# Substitutions in a nanobody designed against a Streptomyces DUF4352 domain-containing protein

Target sequence: MLVAATAGACGSSEPAPRVTVTTTQTVTAAPSSPPAQDEGVALKMGTEQTLQDDQGVTFTVQALEYQQPFKGPQPEKPDASLGGDTWATVKAKVCDGSGGPLIVDQSVWSLSYADGTSIATTGLNGGDMPKPEFPVEKTLSPGRCAAGLISFPVPGKKTPDRISYELGGSSPIEWAVRK

Starting nanobody, numbered sequentially: QVQLQESGGGLVQAGGSLRLSCAASERLSRIAIMGWFRQGPGKEREFAAAISRAGRITYYADSVKGRFTISRDNDKNTVYLQMNSLKPDDTAVYYCAARYSTYASAMPKPSAYDYWGQGTQVTVSS

This is the structural model for those sequences.
Amino acid sequence: MLVAATAGACGSSEPAPRVTVTTTQTVTAAPSSPPAQDEGVALKMGTEQTLQDDQGVTFTVQALEYQQPFKGPQPEKPDASLGGDTWATVKAKVCDGSGGPLIVDQSVWSLSYADGTSIATTGLNGGDMPKPEFPVEKTLSPGRCAAGLISFPVPGKKTPDRISYELGGSSPIEWAVRK
Amino acid sequence: QVQLQESGGGLVQAGGSLRLSCAASERLSRIAIMGWFRQGPGKEREFAAAISRAGRITYYADSVKGRFTISRDNDKNTVYLQMNSLKPDDTAVYYCAARYSTYASAMPKPSAYDYWGQGTQVTVSS
Repeated sequence: MLVAATAGACGSSEPAPRVTVTTTQTVTAAPSSPPAQDEGVALKMGTEQTLQDDQGVTFTVQALEYQQPFKGPQPEKPDASLGGDTWATVKAKVCDGSGGPLIVDQSVWSLSYADGTSIATTGLNGGDMPKPEFPVEKTLSPGRCAAGLISFPVPGKKTPDRISYELGGSSPIEWAVRK
Repeated sequence: QVQLQESGGGLVQAGGSLRLSCAASERLSRIAIMGWFRQGPGKEREFAAAISRAGRITYYADSVKGRFTISRDNDKNTVYLQMNSLKPDDTAVYYCAARYSTYASAMPKPSAYDYWGQGTQVTVSS
């Protein structure tokens, strides 16, 4: 929970400043947080977020790059059942910090569109899919990172507004695709 | 907010097998870690097994490794615990549990699981 008051210099004649050491947001299973976070504000691409879970594990997460269409060697077009006609990629990086091992997981990443729709990952790696691949699932040890491309079957004529990273029970972290 | 319901418990002779099921009230793909715990008479609840969302990472307590297999079927919203070579010491109430966060360090800790089933009794006779 972030300090909600702008009390850092707030116009009270309080005799002593309050010092609150808040180094890391805790990611919990609780419902939506009432924190000072602005739910409408996306981060700039590449911005690193530091998170801490309810068991004291710290880690960082970044969306580093978006490509639509993917500009490397082309895989076969997505199967029609997947709902898109082209492959887009997100380059993602997740680093375990401290407090114990961390499971990284493609399925917590999605693309969000201005019309309120979203596209989930397929969980497909291997074959002719864009490389290097972000793991579908992998355990990291403290100090280790996973980085790579997550593929999304997207409509070729629409561009998502945001890349979303959402662990269950918490508000999503989002990066702006444009600019 | 998921509700979990265990089934498949019962009475079995030592050396026998049972398969426990845990039905979830929401899609399993939304749940990062599913676990099985057990509580024997007069004992604290202890970890048995856990499985990650895609099923690629499993973790077992030493006491059950090689005999128990955890699996998940996302189409049926169900997690299973196949228990083979059962021993009298496996007698316990078995609980299914769900964790929404993806942090592996918490798999054996009961305090890391957000939602719990009501349990199913397994009794292994000599």

All structures and outcomes here come from computation, with no affinity measured.

## Trial 1: R56L/T102L/Y103S

R56L/T102L/Y103S outperforms the starting design in silico and becomes the incumbent. In CDR3, Thr102 rested against target Ile103. In the shifted pose, Leu102 hydrogen-bonds to that residue backbone to backbone and reaches target Leu167, a plausible hydrophobic match. Ser103 gives up the tyrosine's packing against target Asp53, which now hydrogen-bonds to binder Ser101. In CDR2, Leu56 retains the arginine's contacts.

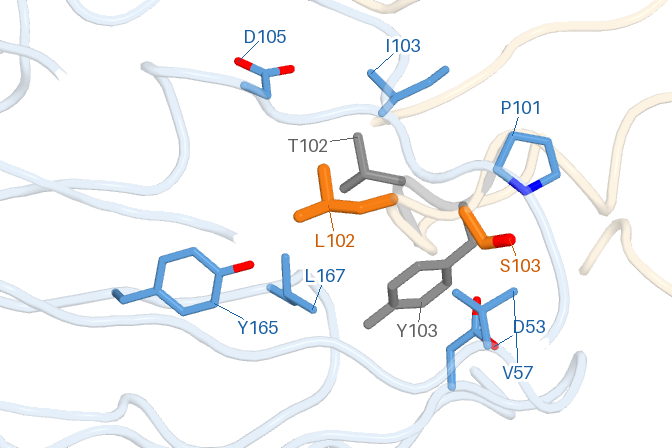
Y103S and T102L near target Asp53, Ile103 and Leu167, with the old binder overlaid on the new pose (old side chains gray, new orange, target blue). Throughout, dashed lines are the polar contacts of just the one model drawn; the text follows the consensus of the predictions, so the two can differ.

## Trial 2: A54S/S103G/S105R

A54S/S103G/S105R is expected to reduce affinity sharply. Binder Ala54 lay against target Glu137, while both serines only grazed the target. The variant yields no reliable pose, leaving the cause unresolved.

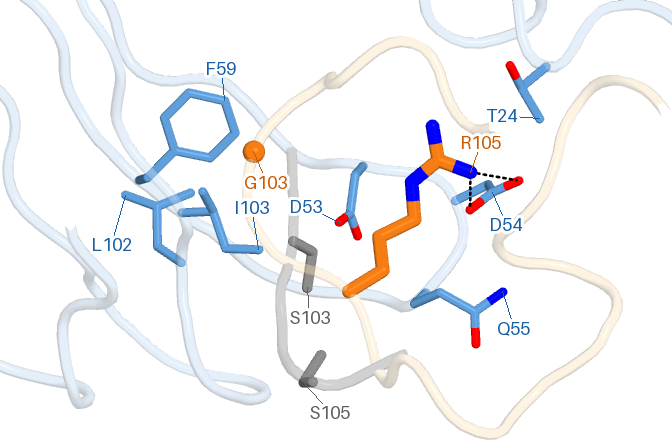
S103G and S105R with target Asp53, Gln55 and Ile103.

## Trial 3: L56R/R99G/A104Y

L56R/R99G/A104Y is expected to enhance affinity and is carried forward. Tyr104 keeps the alanine's contacts with target Pro101 and Ile103 and extends to Thr139, suggesting that the ring covers more surface. Arg56 returns with unchanged contacts, and Gly99 removes an arginine that by now only brushed target Gln55. As the pose shifts, binder Gly55 gains a backbone hydrogen bond to target Glu137, while binder Arg53 leaves target Ser107.

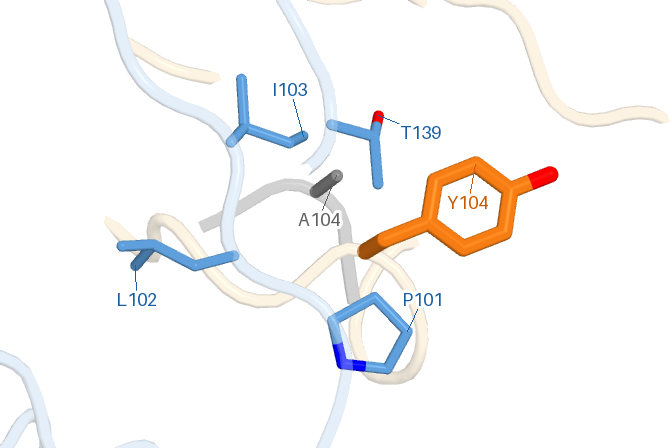
A104Y beside target Pro101, Ile103 and Thr139.

## Trial 4: R30S/S103G/D114G

In silico, R30S/S103G/D114G outperforms the incumbent and replaces it. Residue 30, in CDR1, stays peripheral. Gly103 loosens the serine's contact with target Val57, and Gly114 forfeits a salt bridge with target Arg18. These contacts do not explain the gain, although glycine's flexibility might help CDR3 settle.

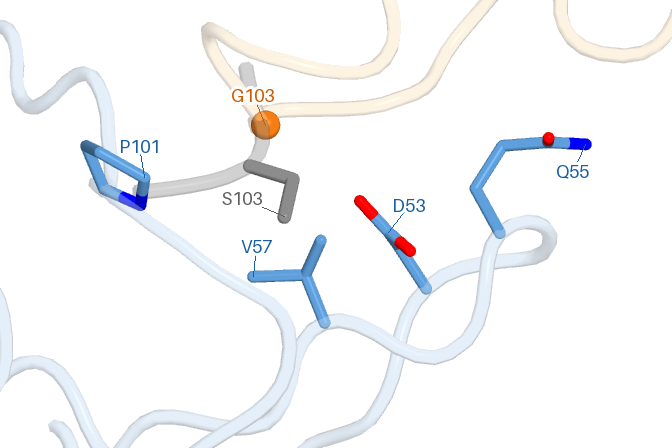
S103G near target Asp53, Gln55, Val57 and Pro101.

## Trial 5: Y100E/G103P/S111N

Y100E/G103P/S111N underperforms heavily in silico, with no dependable pose. Binder Tyr100 covered target Gly168, and binder Ser111 hydrogen-bonded to target Gln55. Glutamate might be repelled by this acidic site, and proline could restrict the backbone at 103.

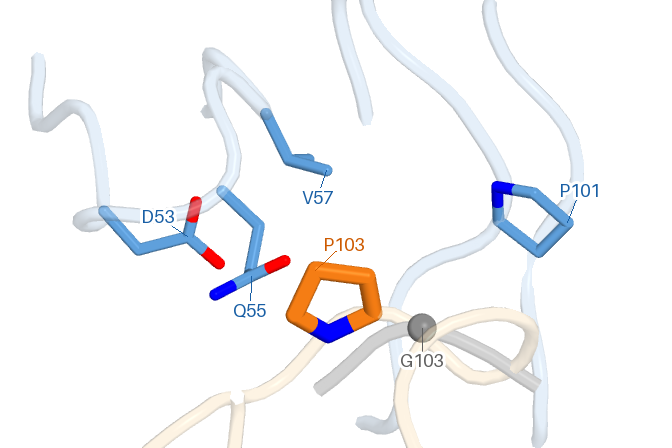
G103P near target Asp53, Val57 and Pro101.

## Trial 6: I57Y/Y100R/Y104A

A large drop in affinity is expected from I57Y/Y100R/Y104A. The binder relocates: residue 57 leaves target Ile103, Glu137 and Lys138 for Ser107, Thr122 and Gly123. Residue 104 moves from target Pro101 to the area around Trp87, and Arg100 finds no lasting partner. Altering three packing residues together probably undermines the original fit.

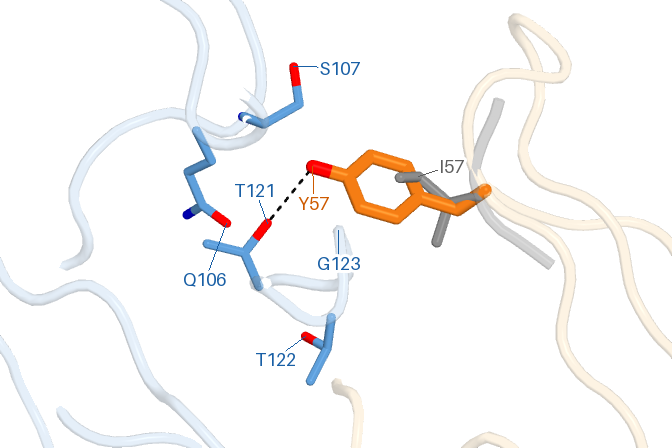
I57Y near target Ser107, Thr122 and Gly123, with the old binder overlaid on the new pose.

## Trial 7: S52V/S101H/A106L

S52V/S101H/A106L falls far short of the incumbent in silico and cannot be placed reliably. Binder Ser52 and Ser101 hydrogen-bonded to target Glu137 and Asp53, respectively, and binder Ala106 touched target Gln55. Valine lacks the hydroxyl, while histidine and leucine may be too bulky.

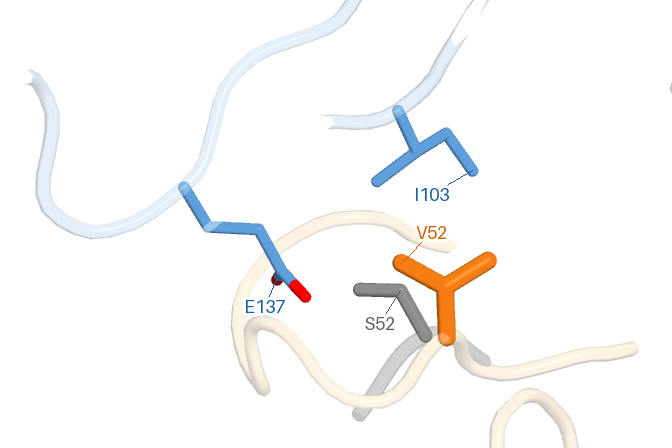
S52V near target Ile103 and Glu137, with the variant overlaid on the earlier pose.

## Trial 8: L102H/Y104F/S111D

L102H/Y104F/S111D is expected to reduce affinity substantially. His102 keeps the backbone pairing with target Ile103 but loses the leucine's contacts with target Asp53, Phe59 and Leu102, suggesting that a polar ring suits this largely hydrophobic patch poorly. Phe104 reproduces the tyrosine's contacts. Asp111 retains only the backbone hydrogen bond to target Gln55.

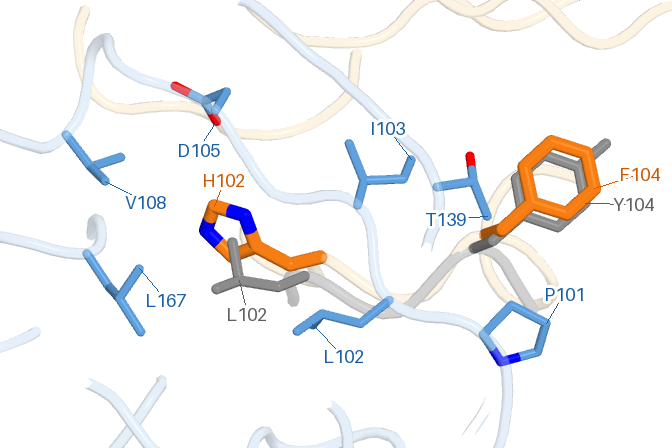
L102H and Y104F among target Pro101, Leu102, Ile103 and Leu167.

## Trial 9: G103A/A112I/G114P

The computed result for G103A/A112I/G114P is a wide margin of underperformance. Ala103 now presses against target Gln55, Ile112 touches it as the alanine did, and residue 114 remains off the target. Binder Ser101 and Ser111 both lose hold of that glutamine, possibly through crowding.

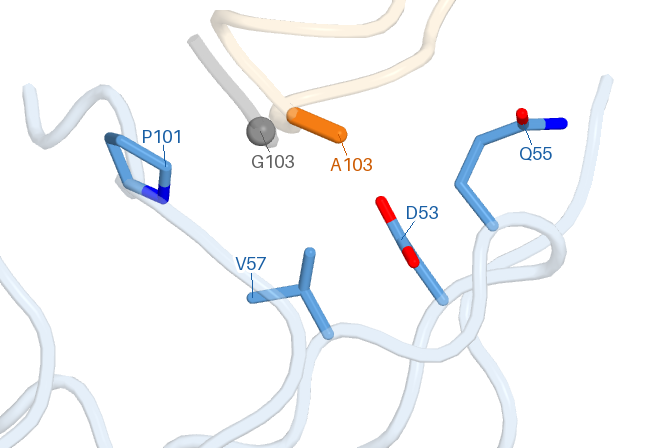
G103A near target Asp53, Gln55 and Val57.

## Trial 10: A54Y/R56S/S101H

With A54Y/R56S/S101H, expected affinity falls steeply, and no credible pose emerges. Binder Ala54 and Arg56 both gripped target Glu137, where tyrosine might crowd the loop and serine offers less packing. His101 again replaces the serine that bonded to target Asp53.

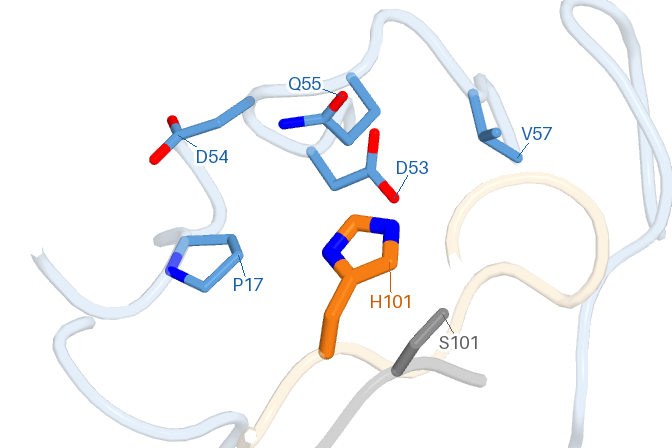
S101H near target Asp53, Asp54 and Gln55.

## Trial 11: R56Y/Y104N/G114N

R56Y/Y104N/G114N underperforms markedly in silico. Tyr56 preserves the arginine's contacts, Asn104 keeps the tyrosine's and adds a hydrogen bond to target Thr139, and Asn114 skims target Ala16 and Asp54. The pose shifts, however, and binder Ser52, Ile57 and Ser101 each lose packing, which may outweigh the added bond.

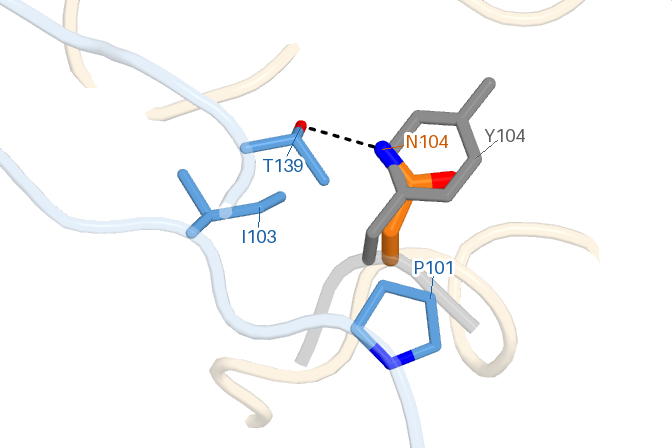
Y104N beside target Pro101, Ile103 and Thr139.

## Trial 12: R53V/I57L/L102I

R53V/I57L/L102I is expected to reduce affinity greatly. Leu57 and Ile102 retain their predecessors' contacts. Val53 keeps its backbone bond to target Glu137 but loses the arginine's salt bridge with target Asp105, packing with Val108 and hydrogen bond to Leu167. Binder Gly55 also releases target Glu137. Losing the long, charged side chain is a likely cause, though it is not tested alone.

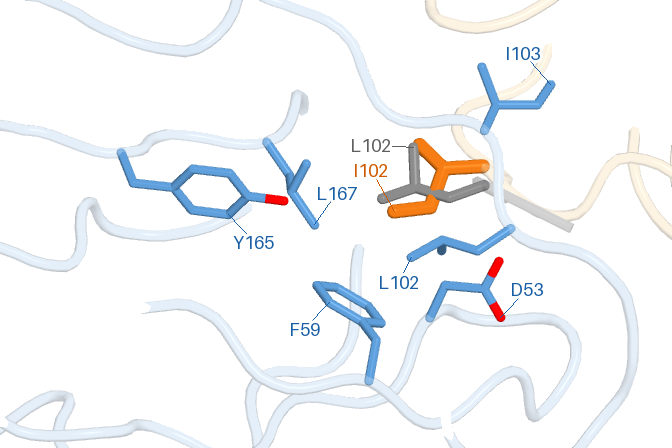
L102I among target Phe59, Leu102, Ile103 and Leu167.

## Trial 13: L102I/G103P/A106L

In silico, L102I/G103P/A106L trails the incumbent badly, without a trustworthy pose. A β-branched residue followed by proline could distort the stretch that pairs with target Ile103, while Leu106 adds bulk where alanine met target Gln55.

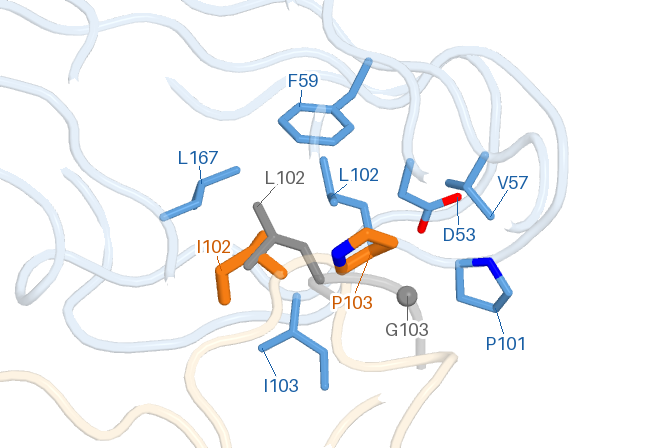
L102I and G103P near target Phe59, Pro101 and Ile103.

## Trial 14: A54R/R56N/L102N

Much weaker binding is expected for A54R/R56N/L102N. The pose changes, and binder residues 53 to 56 all lose their backbone bonds to target Glu137. Arg54 only grazes target Ser107, and neither asparagine holds a steady contact. Both the CDR2 grip and the hydrophobic anchor in CDR3 appear disrupted.

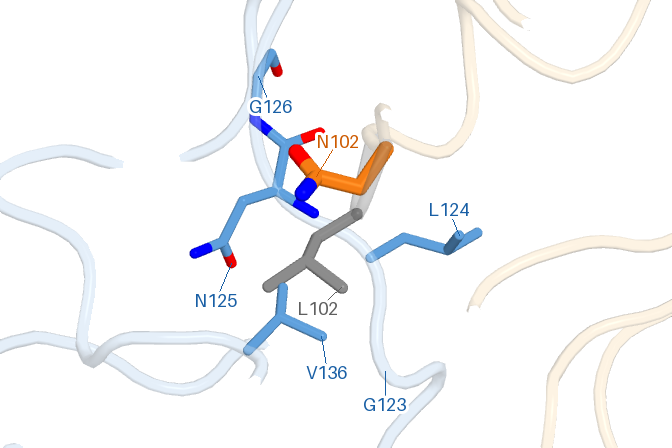
L102N near target Leu124, Asn125 and Val136, with the old binder overlaid on the new pose.

## Trial 15: S101N/S105G/S111F

S101N/S105G/S111F underperforms severely in silico and has no well-defined pose. Binder Ser105 contributed little contact, but Ser101 and Ser111 hydrogen-bonded to target Asp53 and Gln55, respectively. Asparagine may fit less well, and phenylalanine cannot supply the side-chain bond.

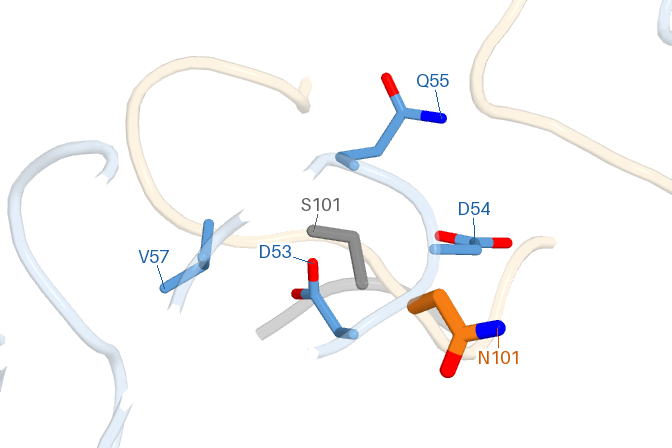
S101N near target Asp53 and Gln55, with the variant overlaid on the earlier pose.

## Trial 16: R56G/L102N/Y104A

R56G/L102N/Y104A is expected to reduce affinity considerably. All three positions keep their backbone hydrogen bonds but shed packing: Gly56 with target Val136 and Glu137, Asn102 with target Phe59, Leu102 and Leu167, and Ala104 with target Thr139. The pose shifts and other hydrogen bonds to target Glu137 and Gln55 break, suggesting that backbone bonds need side-chain support.

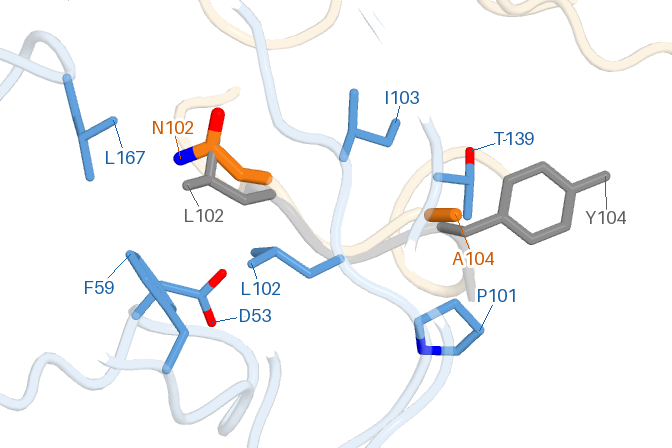
L102N and Y104A near target Phe59, Ile103, Thr139 and Leu167.

## The final design and what the target favors

The best design comes from trial 4 and carries R30S/R99G/T102L/Y103G/A104Y/D114G. It far outperforms the starting nanobody in silico, with a confidently predicted interface.

Final sequence: QVQLQESGGGLVQAGGSLRLSCAASERLSSIAIMGWFRQGPGKEREFAAAISRAGRITYYADSVKGRFTISRDNDKNTVYLQMNSLKPDDTAVYYCAAGYSLGYSAMPKPSAYGYWGQGTQVTVSS

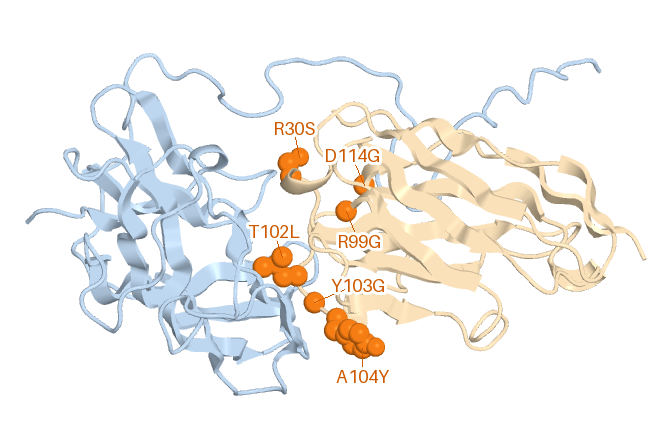
The final complex, with the target pale blue, the binder pale orange and side chains that differ from the start as orange spheres.

Because substitutions are always combined, individual preferences remain inferences. In CDR2, the predictions favor a loop that surrounds target Glu137 with the Ser52 hydroxyl and backbone bonds from residues 53 to 56. They also favor binder Arg53 for target Asp105, a small residue at 54, and Ile57 against target Ile103. Arginine and leucine both serve at 56.

In CDR3, they favor leucine at 102 against target Phe59, Leu102 and Leu167, tyrosine at 104 across target Pro101, Ile103 and Thr139, and tyrosine at 100 over target Gly168. Near target Asp53 and Gln55, small residues fare best: serines at 101 and 111, glycine at 103, and alanines at 106 and 112.

The predictions argue against polar residues at binder position 102, proline at 103, charge at 100, loss of Arg53, and added bulk around target Gln55.